# Side-chain edits in a minibinder against a Blautia Hpt domain

A phenylalanine sits at the heart of the binding site on this Hpt domain from Blautia, its aromatic ring set among other nonpolar side chains and bordered by lysines. Facing it is a 67-residue minibinder. The structures described here are predictions, and every statement about binding is drawn from them without any measurement.

Target sequence: MTIEQCYSAIESNYEEVLGRFAGNKMLVEKFARKFLDDPSYQTLVETMDKADYEEAFRAAHTLKGVCANLGFTQMFKVSSDLTEELRGGNPDAAKLPEMLEKVSSEYKKTVDAINCVNE

Starting binder sequence: STAMEREMAKAGRKYLAMALRAGKEKKPGYKARARQHLAQAVSLLRMANAYSDEDEEIYQETMRLIQ

Computed backbone of the complex, before any changes:
């Protein structure tokens, strides 16, 4: 699967992301692959498990920013929603399981697509 | 700053240095290469929220060399 097909598989706009990286396809692929090493999703899961919502906010906000830079449109949307719920450290706990599940679903889809990119 | 932002900034500064070097060495095609390297550098540094006054100075020196 090409990097272009990876972006299509995660419902994201490759041409916009390519333009963001000044037309450099190799940089798009490089930083998309670097996402596999980004710790913010795992940190989000861990801090949510502990109900440490100030640290969960920081992790969600970081994940959102990484998704914005890399053009992961669906994960940006769901991580942004979770970031706003966590802002201030006093979220509605009843909302959190479904919101985190949406992030986890998009994260798995994105990681699976990146892992299928060949050189 | 995050690990991703630090990696983007590192790559951006590498491209900035490459742009300046191209402008100083003036090998055939240097103007186009330097402009492409500047575009790569600025894009990465702005995504990383790391574009500094020092980076701007290097950008402007490169532009002067390739005008």
């Amino acid at each position: 699967m090409t990097i272009e097909q990876c972006y299509s598989a995660i419902e994201s706009n490759y041409e916009e992301v390519l333009g963001r990286f000044a037309g450099n396809k190799m940089l798009v692929e490089k930083f998309a692959r670097k996402f596999l090493d980004d710790p913010s999703y795992q940190t989000l899961v861990e801090t949510m498990d502990k109900a440490d919502y100030e640290e969960a906010f920081r992790a969600a906000h970081t994940l959102k920013g990484v998704c914005a830079n890399l053009g992961f449109t669906q994960m940006f949307k769901v991580s942004s929603d979770l970031t706003e719920e966590l802002r201030g450290g006093n979220p509605d706990a009843a909302k959190l399981p479904e919101m985190l599940e949406k992030v986890s679903s998009e994260y798995k889809k994105t990681v699976d697509a990146i892992n299928c990119v060949n050189e | 700053s995050t690990a991703m932002e630090r990696e983007m900034a590192k790559a951006g500064r590498k491209y900035l240095a490459m742009a300046l070097r191209a402008g100083k060495e003036k090998k055939p095609g240097y103007k186009a290469r330097a402009r492409q390297h500047l575009a790569q550098a600025v894009s990465l540094l702005r995504m990383a929220n790391a574009y500094s006054d020092e980076d701007e100075e290097i950008y402007q020196e490169t532009m002067r060399l390739i005008q």

The binder's first helix lays Met4, Met8 and Ala11 against that ring, target Phe31, while its second helix brings Leu44 and Met47 to target Phe21. Each variant is compared with the reference, the best design so far, which is initially the starting sequence. An edit is carried forward only if its variant becomes the reference.

## p.Met47Asp

Aspartate replaces binder Met47, which rests against target Arg20, Phe21 and Asn69 and forms a backbone hydrogen bond to Asn69. The edit is predicted to destabilize the complex severely. No reliable binding pose emerges, plausibly because a short, charged side chain is costly to strip of water beside an aromatic ring.

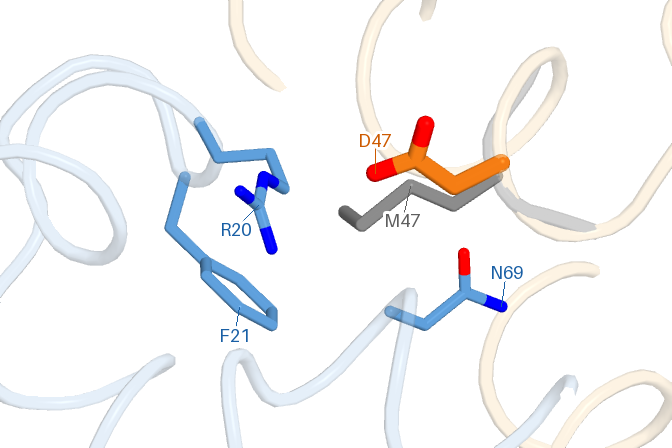
The p.Met47Asp variant laid onto the reference pose, with the old side chain in gray, the new one in orange and target Arg20, Phe21 and Asn69 in blue. Throughout, dashed lines are the polar contacts of just the one model drawn; only those that persist from model to model count as bonds in the text.

## p.Met47His

Histidine takes the same methionine's place against target Arg20, Phe21 and Asn69. The prediction is a less stable complex. His47 keeps only Arg20, and binder Leu44 loses target Phe31, although binder Met4 gains target Leu70 and binder Ser43 bonds to the Arg20 backbone. A rigid, polar ring seems unable to follow the surface as methionine does.

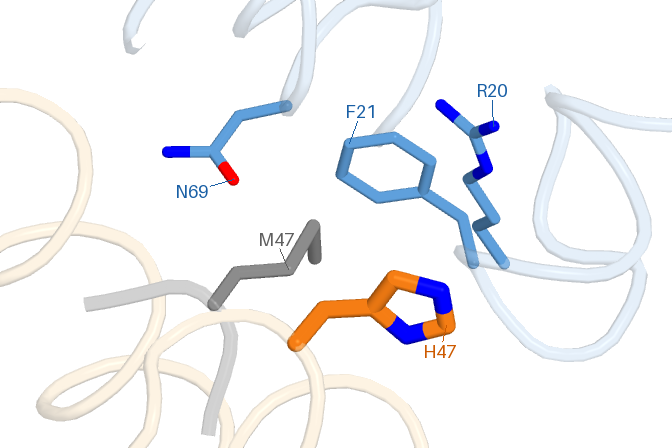
The p.Met47His edit beside target Arg20, Phe21 and Asn69.

## p.Glu7Phe

In the first helix, binder Glu7 forms a salt bridge with target Lys34. Changing it to phenylalanine leaves predicted stability about the same. The ring packs against Lys34, so nonpolar contact may make up for the lost charge pair, or the pair may contribute little. Glu7 stays.

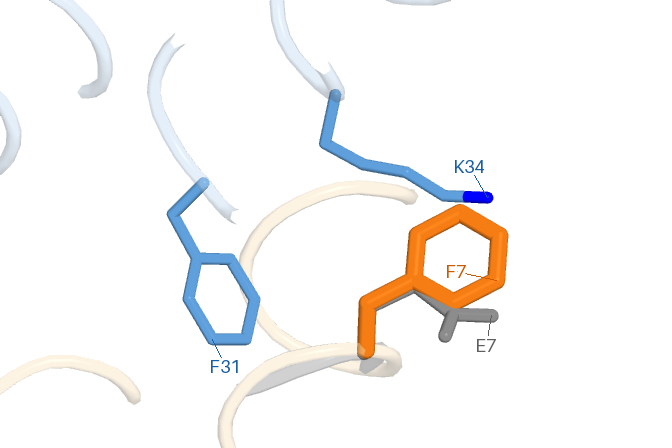
The p.Glu7Phe edit with target Phe31 and Lys34.

## p.Met47Leu

This edit puts leucine, another nonpolar residue, where binder Met47 meets target Arg20, Phe21 and Asn69. It is predicted to destabilize the complex strongly. Leu47 still touches Arg20 and Phe21, but both the packing and the backbone hydrogen bond with Asn69 disappear. Hydrophobicity alone appears insufficient, since the shorter, branched leucine lacks methionine's reach and flexibility.

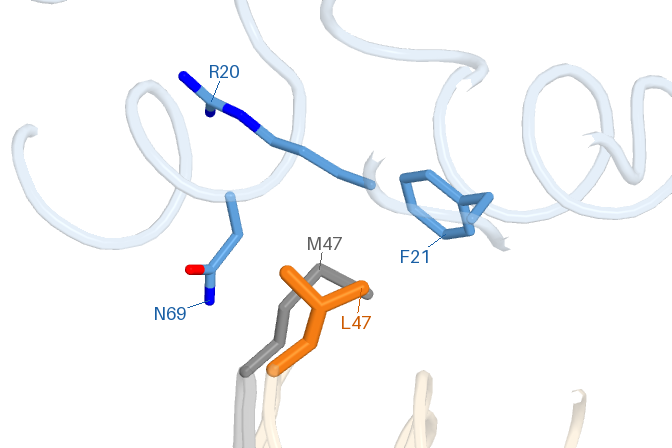
The p.Met47Leu edit near target Arg20, Phe21 and Asn69.

## p.Leu44Tyr

Binder Leu44, in the second helix, nestles among target Phe21, Leu27 and Phe31. With tyrosine in its place, the complex is predicted to be far less stable. The binder can no longer be placed with confidence. A likely explanation is that the larger ring crowds this nonpolar cluster and brings a hydroxyl group with no good partner.

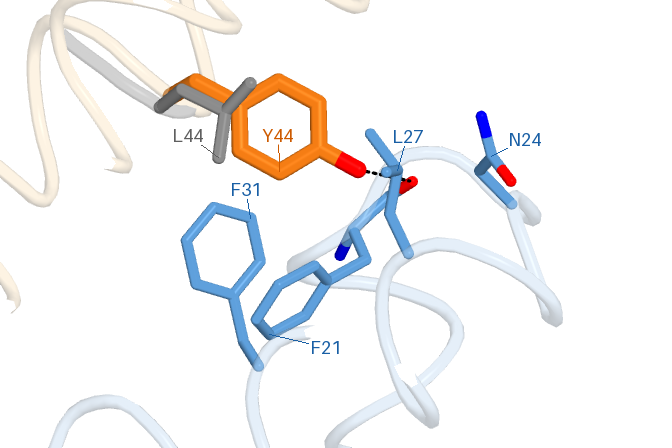
The p.Leu44Tyr edit with target Phe21, Asn24, Leu27 and Phe31.

## p.Met47Lys

Lysine offers another long, unbranched chain in place of binder Met47, the partner of target Arg20, Phe21 and Asn69. Strong destabilization is predicted, and the modelled pose is too uncertain to interpret. The positive charge probably suits neither the ring of Phe21 nor the like charge of Arg20.

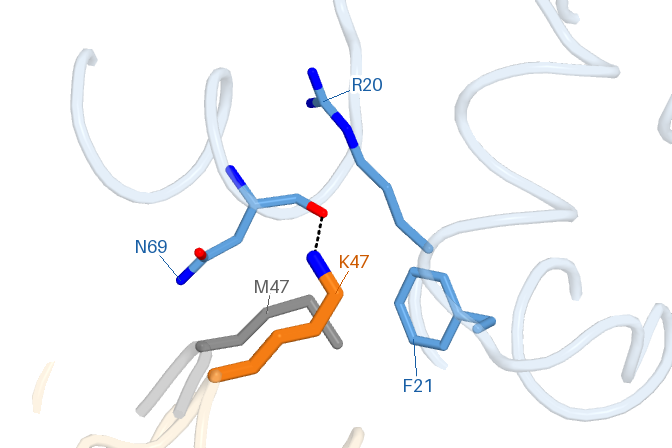
The p.Met47Lys edit alongside target Arg20, Phe21 and Asn69.

## p.Ala11Glu

Binder Ala11, in the first helix, touches only target Phe31. Replacing it with glutamate is predicted to stabilize the complex greatly. Glu11 keeps Phe31, adds packing with target Leu27 and Lys30, and forms a salt bridge with Lys30. Both parts of the side chain appear useful: its methylene groups cover nonpolar surface, while its carboxylate reaches a positive charge at the rim. This variant becomes the reference.

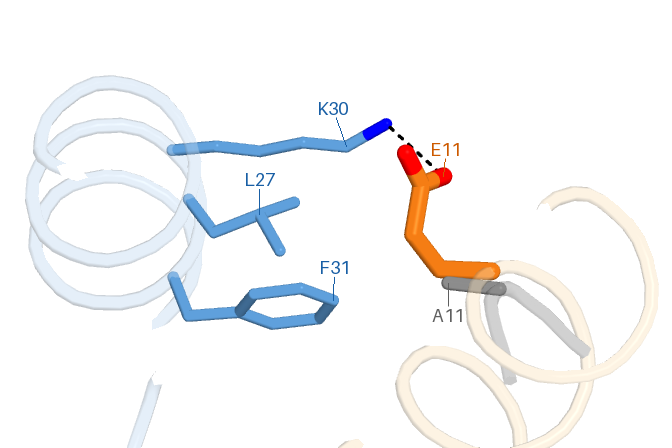
The p.Ala11Glu edit with target Leu27, Lys30 and Phe31.

## p.Gln40Glu

In the new reference, binder Gln40 of the second helix lies against target Asn24 and Leu27. Exchanging its amide for a carboxylate is predicted to stabilize the complex. Glu40 retains both contacts and adds a hydrogen bond to Asn24. Elsewhere, binder Met8 gains target Phe21, binder Leu44 regains target Leu27, and binder Ser43 bonds to the backbone of target Arg20.

The carboxylate, a stronger hydrogen-bond acceptor, may help seat both helices. The variant becomes the reference, carrying Glu11 and Glu40 forward.

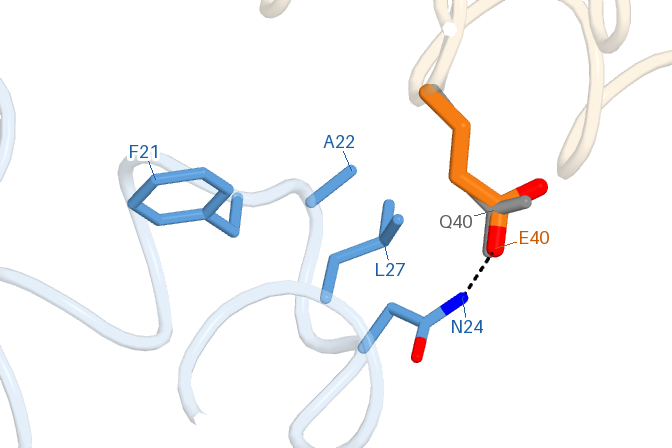
The p.Gln40Glu edit with target Phe21, Ala22, Asn24 and Leu27.

## p.Pro28Gly

Glycine replaces binder Pro28, a loop residue with no lasting contact with the target. Predicted stability is essentially unchanged. Gly28 is likewise uninvolved, which suggests that the interface is insensitive to added flexibility at this point in the loop. The reference keeps its proline.

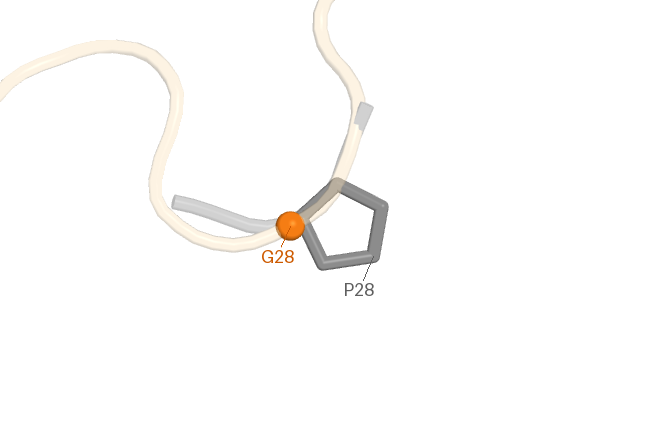
The p.Pro28Gly edit, with no target residue near enough to be drawn.

## p.Met4Tyr

Binder Met4, early in the first helix, contacts target Lys34 and Val66 in the reference. Tyrosine here is predicted to destabilize the complex. Tyr4 keeps Val66 and exchanges Lys34 for target Phe31 and Leu70, while binder Thr2 loses target Thr62. The bulky ring may displace the binder's amino terminus, at a cost that its new contacts do not repay.

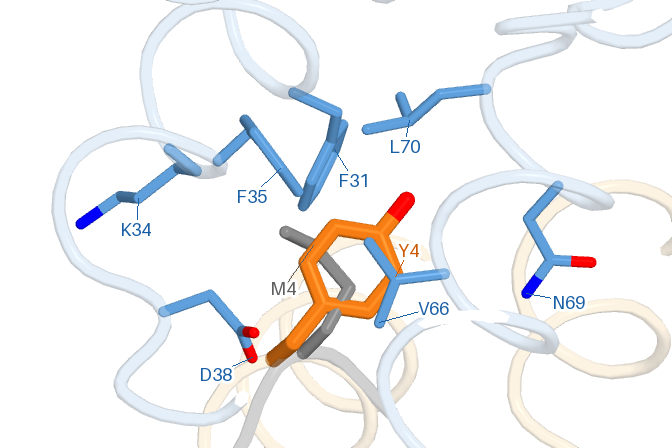
The p.Met4Tyr edit among target Phe31, Lys34, Phe35, Asp38, Val66, Asn69 and Leu70.

## p.Glu7Ala

Alanine removes the carboxylate through which binder Glu7 pairs with target Lys34. The complex is predicted to be about as stable as the reference, which is retained. Ala7 still touches Lys34. Because a methyl group serves about as well as glutamate, the salt bridge probably adds little, as is common for charge pairs exposed to water.

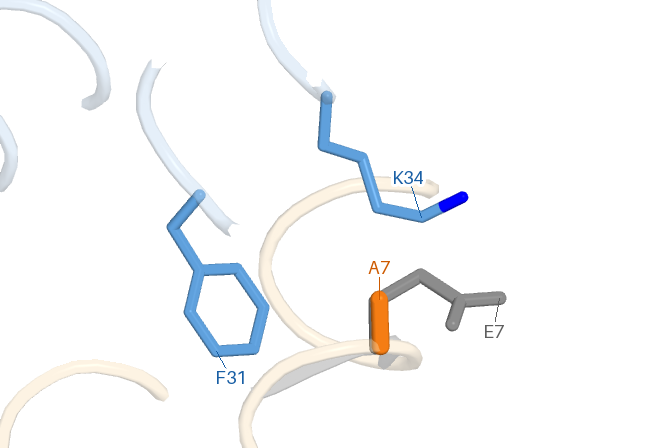
The p.Glu7Ala edit beside target Phe31 and Lys34.

## p.Glu7Ile

The branched, nonpolar isoleucine now replaces binder Glu7 opposite target Lys34. The predicted effect is neutral, and the edit is not kept. Ile7 leans on target Phe31 instead of Lys34, so merely touching the central ring does not seem to guarantee a gain.

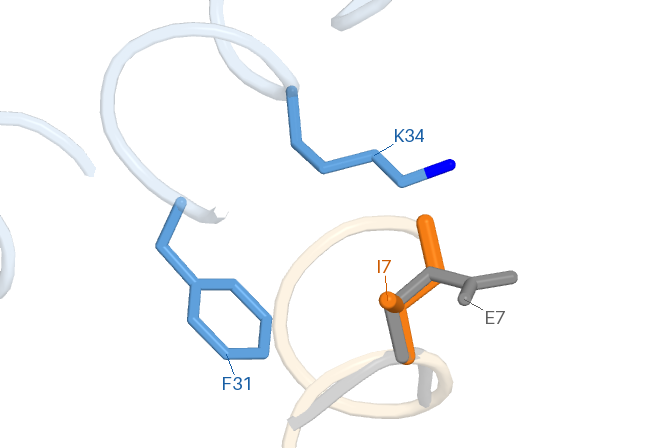
The p.Glu7Ile edit near target Phe31 and Lys34.

## p.Met8Lys

Binder Met8 extends from the first helix to target Phe21 and Phe31. Changing it to lysine is predicted to destabilize the complex sharply. Lys8 keeps only Phe31, binder Thr2 loses target Thr62, and binder Met47 loses its backbone hydrogen bond to target Asn69. Binder Glu7 gains contact with Phe31 and a salt bridge to target Lys30. These shifts suggest an interface rearranging to avoid burying a charge between two rings.

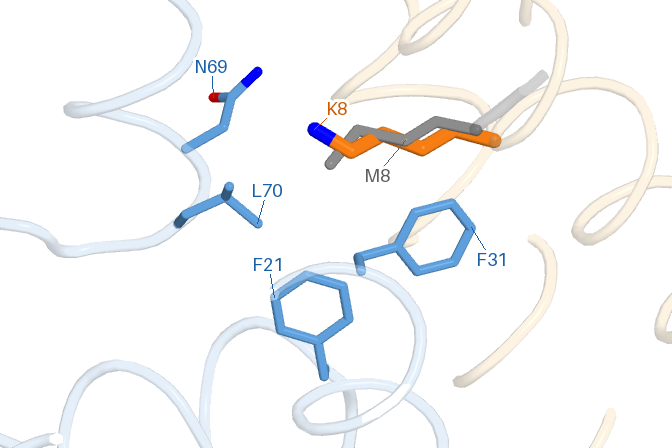
The p.Met8Lys edit with target Phe21, Phe31, Asn69 and Leu70.

## p.Ala39Ser

Serine adds a hydroxyl to binder Ala39, a second-helix residue that just grazes target Ala22. No appreciable change in stability is predicted. Ser39 remains equally peripheral, which probably explains the tolerance, although binder Ser43 loses its hydrogen bond to the backbone of target Arg20. Ala39 is retained.

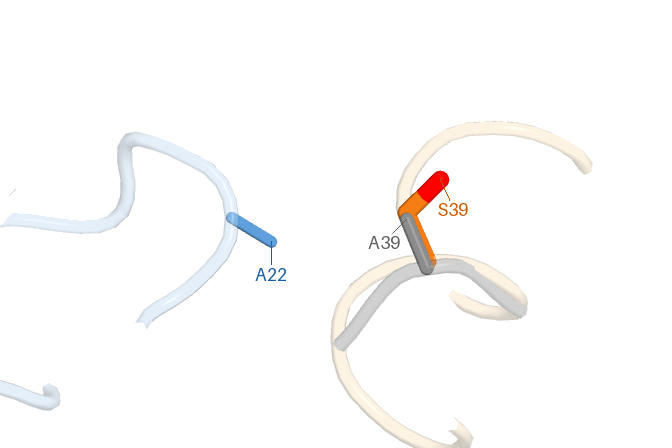
The p.Ala39Ser edit next to target Ala22.

## p.Glu40Ile

Binder Glu40 hydrogen-bonds to target Asn24 and lies against both Asn24 and Leu27. An isoleucine at this position is predicted to destabilize the complex. Ile40 touches both residues but cannot form the bond. Three other binder residues also lose a target partner: Met8 loses Phe21, Glu11 its packing with Lys30, and Leu44 loses Leu27. Since glutamine and isoleucine both pack here yet trail glutamate, the hydrogen bond is the likely distinction.

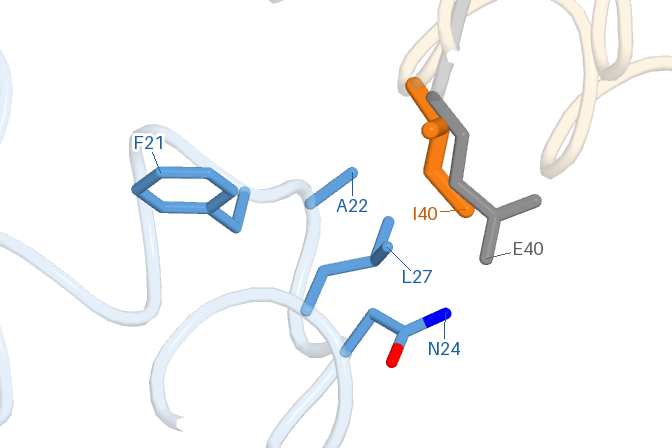
The p.Glu40Ile edit with target Phe21, Ala22, Asn24 and Leu27.

## p.Met8Arg

Arginine replaces binder Met8 against target Phe21 and Phe31. A large loss of stability is predicted, and no dependable arrangement of the two proteins is found. Although arginine can stack on aromatic rings, this result and that for lysine suggest that the position accommodates positive charge poorly.

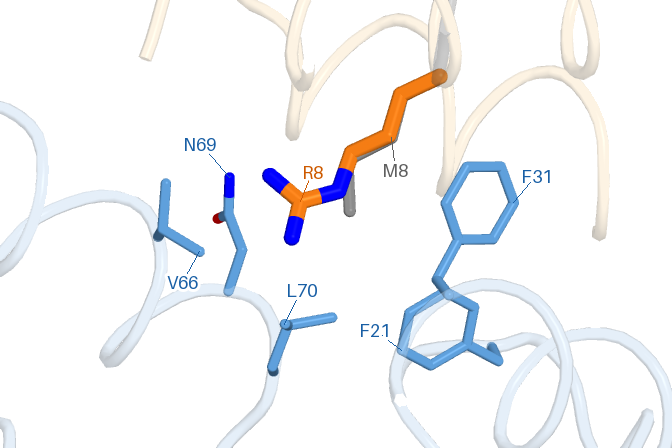
The p.Met8Arg variant laid onto the reference pose, with target Phe21, Phe31, Val66, Asn69 and Leu70.

## p.Glu7Ser

This edit puts a small polar serine in place of binder Glu7, the salt-bridge partner of target Lys34. It is predicted neither to stabilize nor to destabilize the complex appreciably. Ser7 touches Lys34 without pairing charges, further evidence that the bridge is dispensable. The reference stands.

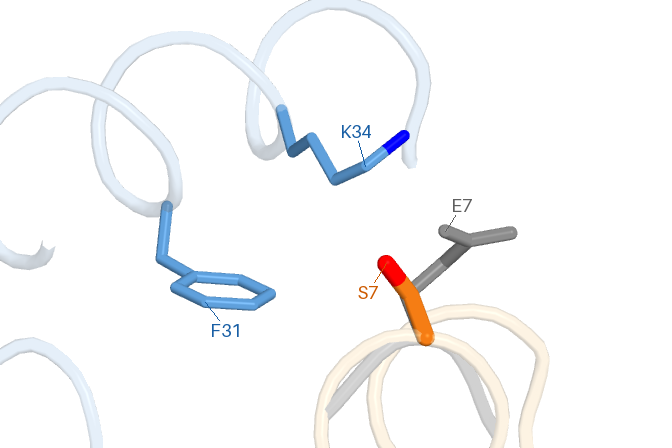
The p.Glu7Ser edit alongside target Phe31 and Lys34.

## p.Ser43Ala

Binder Ser43, in the second helix, hydrogen-bonds to the backbone of target Arg20. With alanine there, predicted stability holds about level. Ala43 only brushes Arg20, so the bond may be worth little more than those its two partners could make with water. Ser43 stays in the reference.

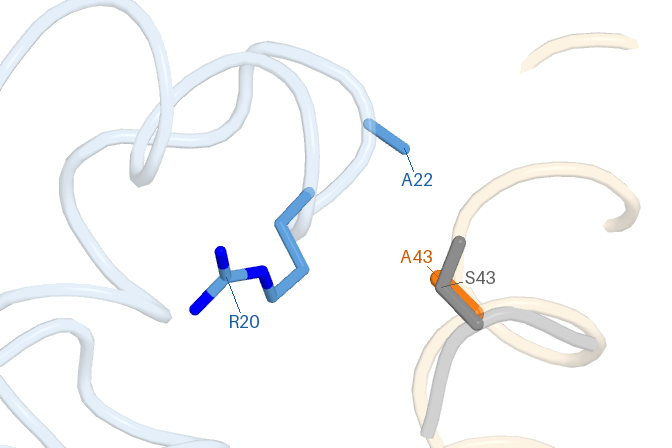
The p.Ser43Ala edit with target Arg20 and Ala22.

## p.Met47Trp

Tryptophan brings a broad aromatic surface to the place where binder Met47 meets target Arg20, Phe21 and Asn69. The edit is predicted to destabilize the complex greatly. Trp47 retains only Arg20, although binder Met8 picks up Asn69. The indole is probably too wide and rigid for a space that suits a slender chain.

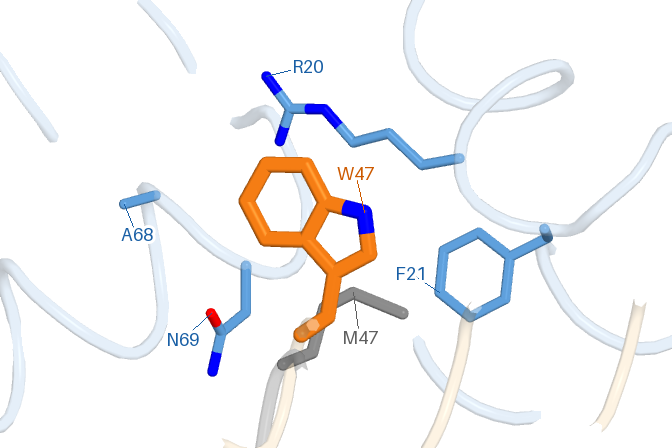
The p.Met47Trp edit with target Arg20, Phe21, Ala68 and Asn69.

## p.Ala11Glu/p.Gln40Glu

The highest-ranked design combines Glu11 and Glu40. Together, these edits are predicted to stabilize the complex greatly relative to the starting design, and the interface is modelled with confidence.

Final binder sequence: STAMEREMAKEGRKYLAMALRAGKEKKPGYKARARQHLAEAVSLLRMANAYSDEDEEIYQETMRLIQ

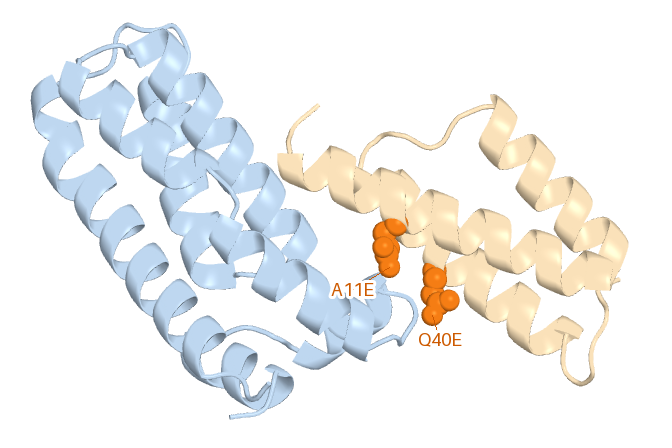
The whole final complex, with the target in pale blue, the binder in pale orange and the side chains changed by p.Ala11Glu/p.Gln40Glu as orange spheres.

## What this target wants from a binder

The predictions favor a closely fitted, uncharged core over target Phe21, Leu27 and Phe31, supplied by binder Met8, Leu44 and Met47. At position 47, only methionine among the residues tried spans target Arg20, Phe21 and Asn69 and preserves the backbone hydrogen bond. Methionine is also preferred to tyrosine at binder position 4, beside target Val66.

Around this core, the predictions favor glutamate at two binder positions: at 11, where it covers nonpolar surface and pairs with target Lys30, and at 40, where it hydrogen-bonds to target Asn24. Other polar contacts appear optional. Binder position 7 accepts small, branched and aromatic side chains, and positions 28, 39 and 43 each tolerate the one edit tried.

The changes to avoid, according to the predictions, are positive charge at binder position 8, either charge at 47, bulky rings at 4, 44 or 47, a shorter branched chain at 47, and loss of the hydrogen-bonding carboxylate at 40.